Scientist: The target is a universal stress protein from a Syntrophomonadaceae bacterium: MLKKIMVAYDEHLGAVKALDLAIEIAKSVGGEIYIVSAYMTIDNPSRHAFLETLQAEAAERVLREGITVYTKLQAGGKVLGETLVRNAEDLLVDLVVIGTHNRGAIGKIMFGSVSDYVVRNVKCPVLIVK

The starting binder is a nanobody: QVQLQESGGGLVQPGGSLRLSCAASGSTISGYEVGWYRQAPGKQREPVAISTSGGRTAYAEPVKGRFTISRDNAQNKVYLQMNSLKPEDTAVYYCWLWDYNGVEPSWGQGTQVTVSS

Here is the predicted structure of the unmutated complex.
């Protein structure tokens, strides 16, 4: 049962598609959505403010659908993917939904360092949205 | 260990107003995500409002324009101002907080709001 759905969310285009798909899944199963964004340092306030804006916009989209949503802007160490994996494990999420960057080698899906870490290390099902 | 205590609920006539308060202890609300949700008898809980760590707000469609979430970081409290109340707003209202060290969001025991003539 896919009751707890985590969306790893940031500014990349695939994140919006990932959120939209997560919303459709949550509607189908009566699930709730956890929007989690990670950042490396509190010494970069412009990054923090930017991610806050993205989270507010994402949360509003989920709220409009009547879906229970929580947001977290999580400070982490230099391996931000580890922070996301830890959050997914601690919450016992049923599904992680994450977008791709669509950059790099011809004909290949390119992950950023964060999404690559999450895909390789999280223990629950992962839905990758292109 | 975060503890949340909601208050300010009660019986109110349609069109009336209430202000809910949520006192937090065991963690500061400053810099963390807070929000409100509600649950009516026999229904699934539904979201009401969110205030992000930077103070941006978002509202569920049924309450948009009538409810306002706010915070007082100095007193470590979250508020929900509810105006133009309707019978459909009758529910137990819960605040939640998800701090830096929290495994999952914390929530309180709720406060009952009843909108009835």
């Amino acid at each position: 049962m896919l009751k707890k759905i985590m969306v790893a969310y940031d500014e990349h285009l695939g994140a919006v598609k990932a959120l939209d798909l997560a919303i459709e899944i949550a509607k189908s199963v009566g699930g709730e959505i956890y929007i989690v964004s990670a950042y490396m340092t509190i010494d970069n306030p412009s990054r923090h403010a930017f991610l806050e804006t993205l989270q507010a916009e994402a949360a509003e989209r989920v709220l409009r659908e009547g879906i229970t949503v929580y947001t977290k802007l999580q400070a982490g160490g230099k391996v931000l993917g580890e922070t996301l994996v830890r959050n997914a494990e601690d919450l016992l999420v049923d599904l992680v939904v994450i977008g791709t960057h669509n950059r790099g080698a011809i004909g290949k899906i390119m992950f950023g360092s964060v999404s690559d870490y999450v895909v390789r290390n999280v223990k629950c099902p992962v839905l990758i949205v292109k | 260990q975060v503890q949340l205590q909601e208050s300010g609920g009660g019986l109110v006539q349609p069109g009336g107003s209430l202000r809910l308060s949520c006192a937090a202890s065991g963690s500061t609300i400053s810099g963390y995500e807070v929000g409100w949700y509600r649950q009516a008898p026999g229904k699934q809980r539904e979201p009401v409002a969110i205030s992000t760590s930077g103070g941006r707000t978002a509202y569920a469609e049924p309450v948009k324009g009538r409810f306002t979430i706010s915070r007082d970081n100095a007193q470590n409290k979250v508020y929900l101002q509810m105006n133009s109340l309707k019978p459909e707003d009758t529910a137990v209202y819960y605040c939640w907080l998800w701090d830096y060290n929290g495994v999952e969001p914390s929530w309180g025991q709720g406060t009952q709001v009843t909108v009835s003539s």

Where does it sit?

Colleague: Against a target strand running from Val69 to Leu73, its neighbors, and the helix face from Ala49 to Arg64. Numbering is sequential along each chain, without an antibody scheme. All structures and binding effects here are predicted, and none is measured.

Scientist: What does changing the binder's proline 105 to valine, in CDR3, do?

Colleague: Predicted binding is sharply reduced. Pro105 rests against the target's Tyr70, whereas the valine variant has no reliable docking position. Valine is also nonpolar, so the proline ring's shape or its restraint on the backbone probably matters.

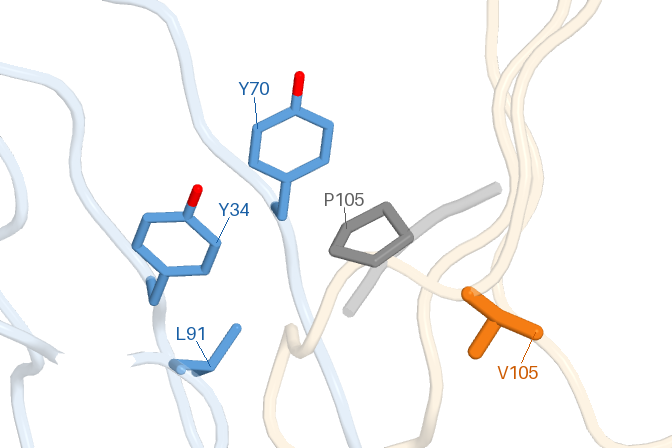
Proline 105 to valine, overlaid on the earlier pose near target Tyr70, with the old side chain gray, the new orange and target residues blue. Throughout, dashed lines are the polar contacts of just the one model drawn; the description keeps to bonds found in a majority of the models.

Scientist: And tryptophan 96 to arginine, also in CDR3?

Colleague: It underperforms badly in silico. Trp96 also lies against the target's Tyr70, and with arginine no convincing complex forms. A flexible, charged side chain is likely a poor substitute for that broad aromatic surface.

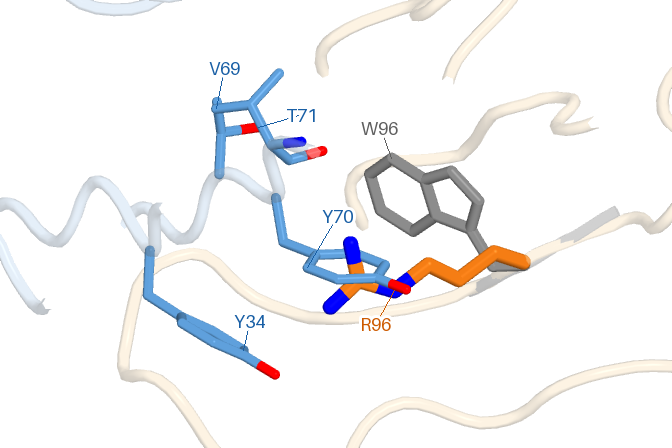
Tryptophan 96 to arginine, overlaid on the earlier pose near target Tyr34 and Tyr70.

Scientist: What about glutamate 33 to tryptophan in CDR1, together with tyrosine 100 to serine in CDR3?

Colleague: The pair greatly reduces predicted binding. Originally Glu33 touches the target's Thr71 and Tyr100 grazes its Lys72; afterward the binder's placement is uncertain. One side chain grows and the other shrinks, and this variant cannot separate their effects.

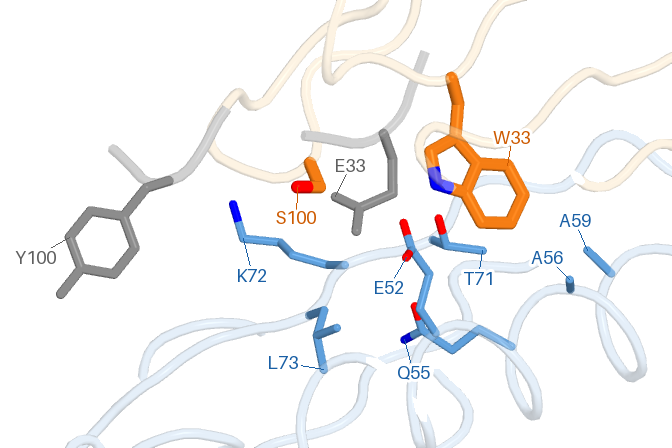
Glutamate 33 to tryptophan and tyrosine 100 to serine, with target Thr71, Lys72 and Leu73.

Scientist: How does tryptophan 98 to aspartate fare in CDR3?

Colleague: Far below the starting design in silico. Trp98 nestles among the target's Tyr34, Tyr70, Thr71, Lys72 and Leu91, and the aspartate variant finds no dependable fit. A short carboxylate presumably cannot fill that largely nonpolar space, even with a lysine nearby.

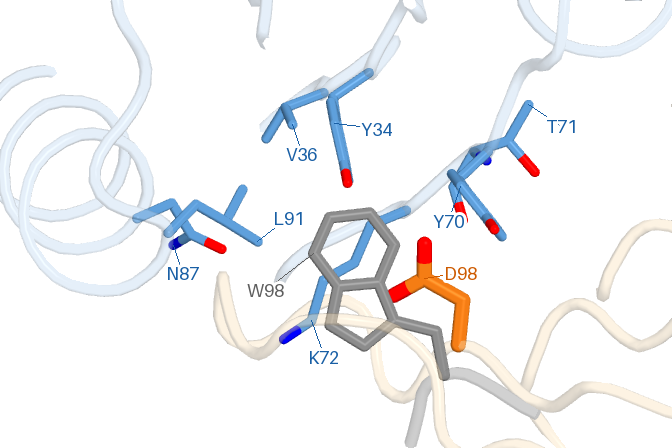
Tryptophan 98 to aspartate, overlaid on the earlier pose among target Tyr34, Tyr70, Lys72 and Leu91.

Scientist: And threonine 52 to serine with serine 53 to glutamine, both in CDR2?

Colleague: Predicted binding is improved, and this becomes the current lead. Position 52 gives up its contact with the target's Ala56. Position 53 trades a hydrogen bond to target Glu52 for one to the Leu73 backbone, plausibly through glutamine's longer reach. The binder's Glu33 also gains contact with Tyr70, and its Tyr100 bonds to the Thr71 backbone. Neither replacement can take the credit alone.

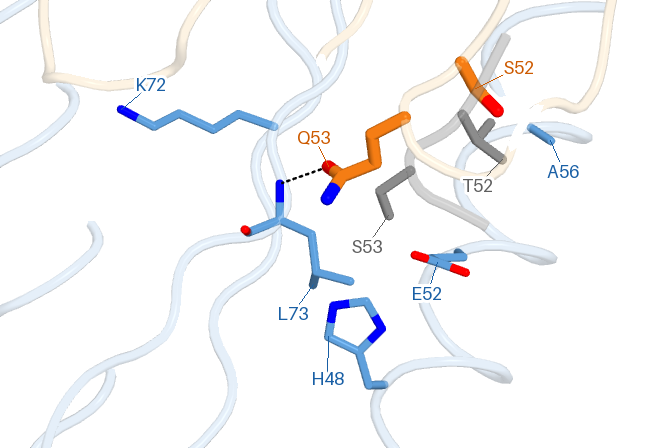
Threonine 52 to serine and serine 53 to glutamine, with target Glu52, Ala56 and Leu73.

Scientist: From that lead, what does glutamate 33 to leucine do?

Colleague: It underperforms by a wide margin in silico. In the current lead, Glu33 lies against the target's Tyr70 and Thr71 and hydrogen-bonds to both the backbone and side chain of Thr71. Leucine's side chain cannot make those bonds, which may explain why the variant has no settled position.

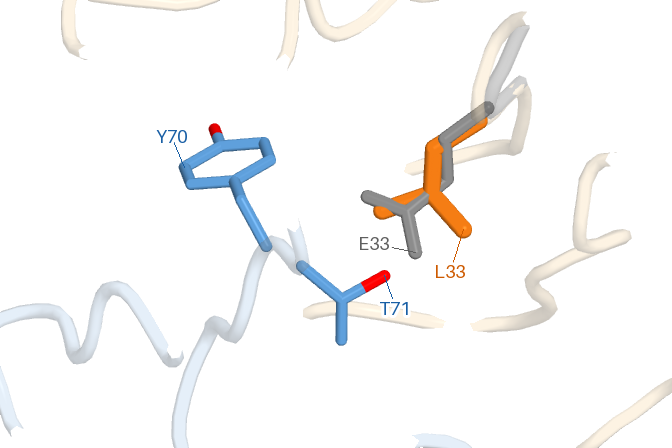
Glutamate 33 to leucine, overlaid on the earlier pose beside target Tyr70 and Thr71.

Scientist: What about tryptophan 98 to aspartate in this background?

Colleague: Again, predicted binding is severely reduced. Trp98 occupies the same target patch between Tyr34, Tyr70 and Leu91, and aspartate leaves the docking unresolved. The altered CDR2 apparently cannot compensate.

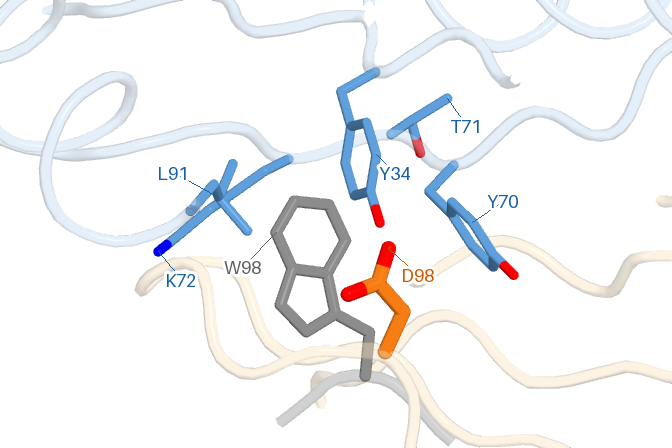
Tryptophan 98 to aspartate, overlaid on the earlier pose with target Tyr34, Tyr70 and Leu91.

Scientist: And glutamate 33 to aspartate?

Colleague: This variant heavily underperforms the current lead in silico. Glutamate's bonds to the target's Thr71 give way to an uncertain pose. Aspartate keeps the charge but is one carbon shorter, so reach seems to matter as well as polarity.

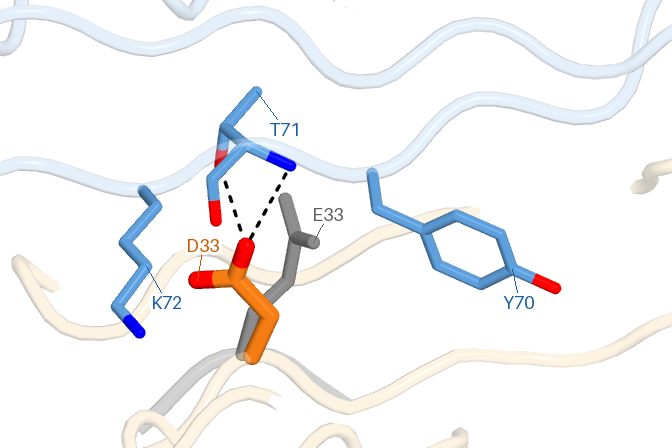
Glutamate 33 to aspartate, with target Tyr70, Thr71 and Lys72.

Scientist: How about tyrosine 100 to glutamine?

Colleague: It outperforms in silico and takes over as the current lead. Like tyrosine, glutamine bonds to the target's Thr71 backbone, rests on Lys72 and bonds to that lysine through its own backbone, so the ring appears dispensable. The binder's Val103 gains a backbone hydrogen bond to target Lys4, while Gln53 loses its bond to Leu73 and Trp98 its contact with Thr71. That mixed exchange does not clearly explain the gain.

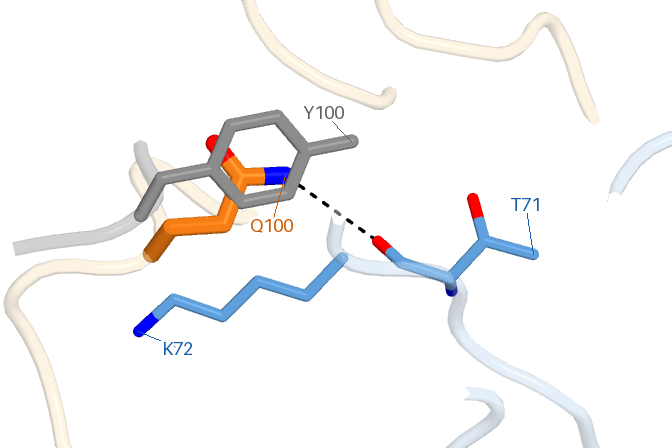
Tyrosine 100 to glutamine, beside target Thr71 and Lys72.

Scientist: With Gln100 in place, what happens with glutamate 33 to leucine?

Colleague: Predicted binding is once more greatly reduced. Glu33 still hydrogen-bonds to the target's Thr71 in the lead, and leucine yields no trustworthy arrangement. Similar bulk seems insufficient without the polar tip.

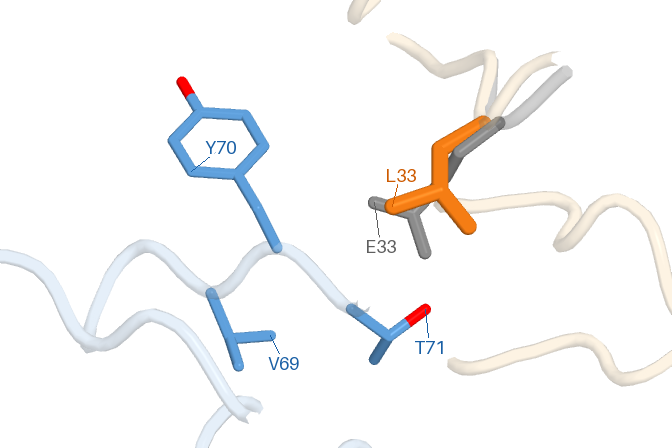
Glutamate 33 to leucine, overlaid on the earlier pose near target Val69, Tyr70 and Thr71.

Scientist: And taking serine 52 to threonine, the starting residue?

Colleague: That improves predicted binding, and the current lead now carries it. Ser52 only brushes the target's Thr71, while threonine meets Ala56 on the helix, probably helped by its extra methyl group. This suggests the earlier paired gain owed more to Gln53, though the background has since changed.

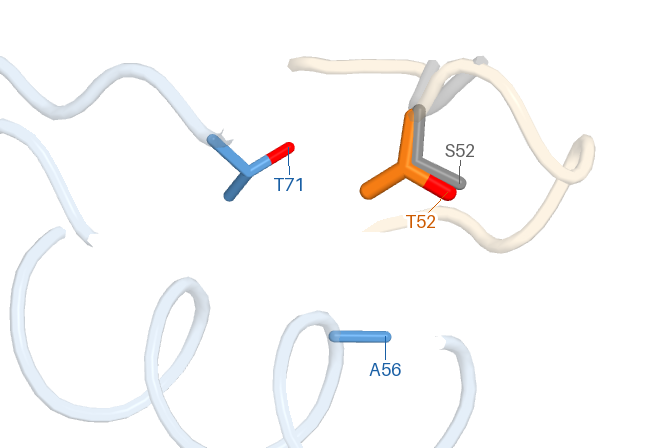
Serine 52 to threonine, with target Ala56 and Thr71.

Scientist: What does glycine 102 to serine do in CDR3?

Colleague: The variant outperforms in silico, making it the current lead. Both residues scarcely reach the target's Leu91, so contacts do not explain the gain. Serine might restrict the loop's flexibility, but that is conjecture.

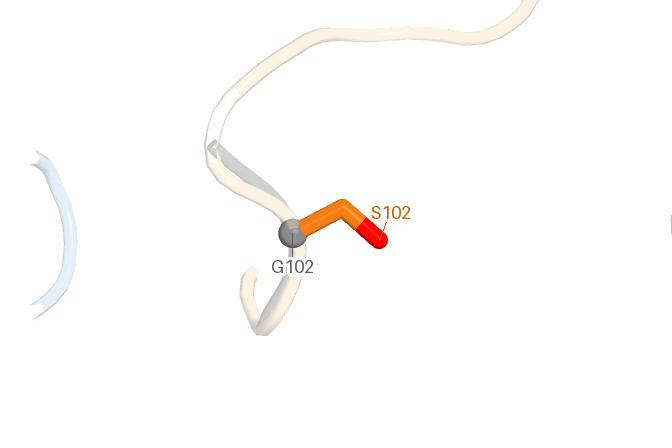
Glycine 102 to serine, with no target residue close enough to be drawn.

Scientist: And glycine 54 to leucine in CDR2, with asparagine 101 to aspartate in CDR3?

Colleague: Together they underperform markedly in silico. Gly54 hardly meets the target's Glu52, whereas leucine contacts His48 and Glu52 and bonds to the latter through its backbone. The binder's Thr52 and Gln53 also gain bonds to that glutamate. Asn101 skims target Lys72, and aspartate keeps no steady contact. The added contacts do not account for the drop, and neither replacement can be singled out.

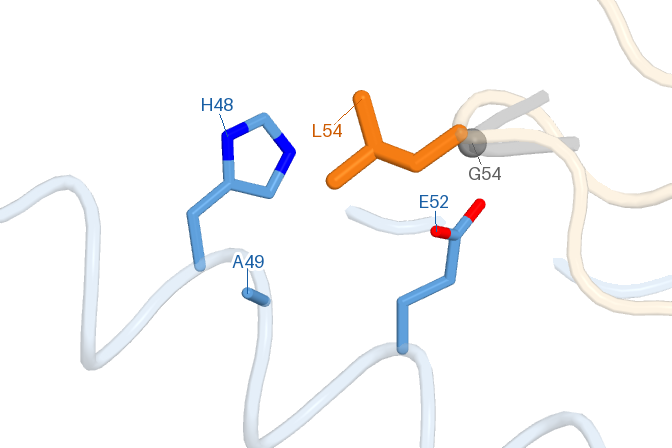
Glycine 54 to leucine, with target His48, Ala49 and Glu52.

Scientist: What about tyrosine 59 to phenylalanine, in CDR2?

Colleague: Predicted binding is essentially unchanged, so the current lead stays. Both residues bond to the target's Glu60 through their backbone, which needs no side-chain hydroxyl. The binder's Tyr37 loses contact with Tyr70 at no evident cost.

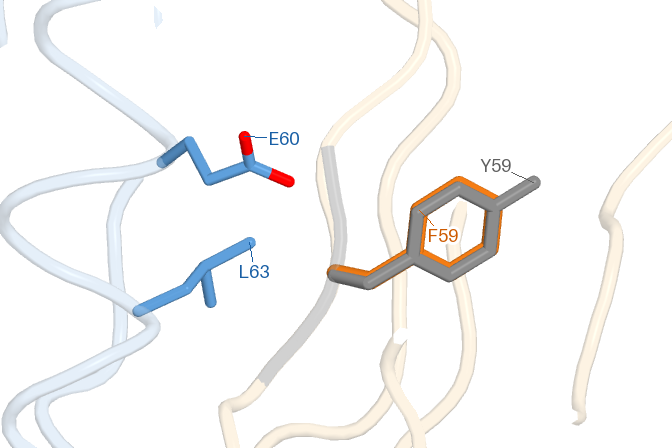
Tyrosine 59 to phenylalanine, near target Glu60 and Leu63.

Scientist: And tyrosine 59 to valine?

Colleague: It performs about level in silico, and tyrosine is kept. Valine loses the bond to target Glu60 and just grazes Leu63. The binder's Lys64 loses its salt bridge to Glu60, and Arg56 its contact with Glu52. Meanwhile its Ile50 gains contact with Val69, and Gln100 a bond to the Thr71 backbone, perhaps offsetting those losses.

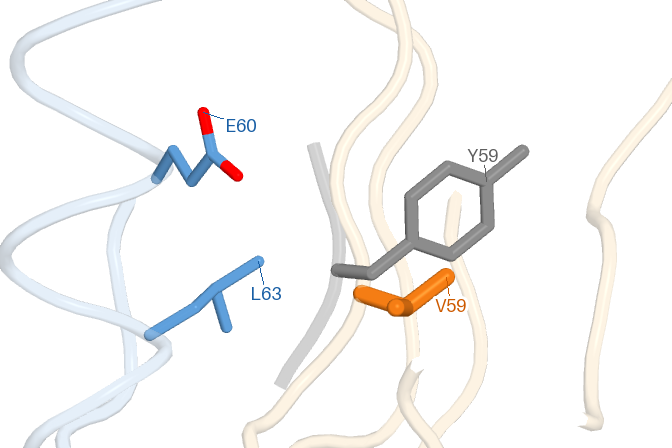
Tyrosine 59 to valine, near target Glu60 and Leu63.

Scientist: Which design comes out best overall?

Colleague: The one carrying serine 53 to glutamine, tyrosine 100 to glutamine and glycine 102 to serine, with Thr52 restored. It far outperforms the start in silico, with a confidently modelled interface: QVQLQESGGGLVQPGGSLRLSCAASGSTISGYEVGWYRQAPGKQREPVAISTQGGRTAYAEPVKGRFTISRDNAQNKVYLQMNSLKPEDTAVYYCWLWDQNSVEPSWGQGTQVTVSS

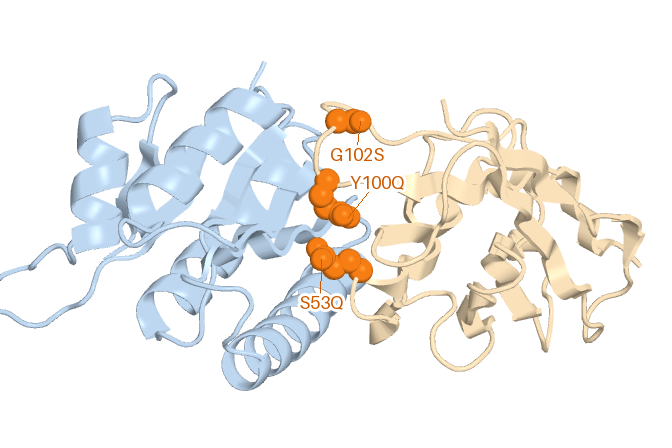
The final complex, with the target pale blue, the binder pale orange and side chains differing from the start as orange spheres.

Scientist: So what does this target want from a binder?

Colleague: The predictions favor surrounding the target's Tyr70 with the binder's rings: Trp96, Trp98 and Pro105, supported by Tyr37. Binder position 33 suits glutamate, long and polar enough to bond with target Thr71. Glutamine is favored at 100 against Lys72, threonine at 52, serine at 102 and, less certainly, glutamine at 53, while 59 tolerates change.

Around that core, the binder's Pro47 and Ile50 cover target Leu63, and Arg56 bonds to Thr53. Binder Glu104, Glu61 and Lys64 form salt bridges with target Lys4, Arg64 and Glu60, respectively, though none is probed by a replacement. The predictions argue against swapping the tryptophans for charged residues, exchanging Pro105 for valine, shortening Glu33 or making it nonpolar, and assuming that extra contacts mean a better design.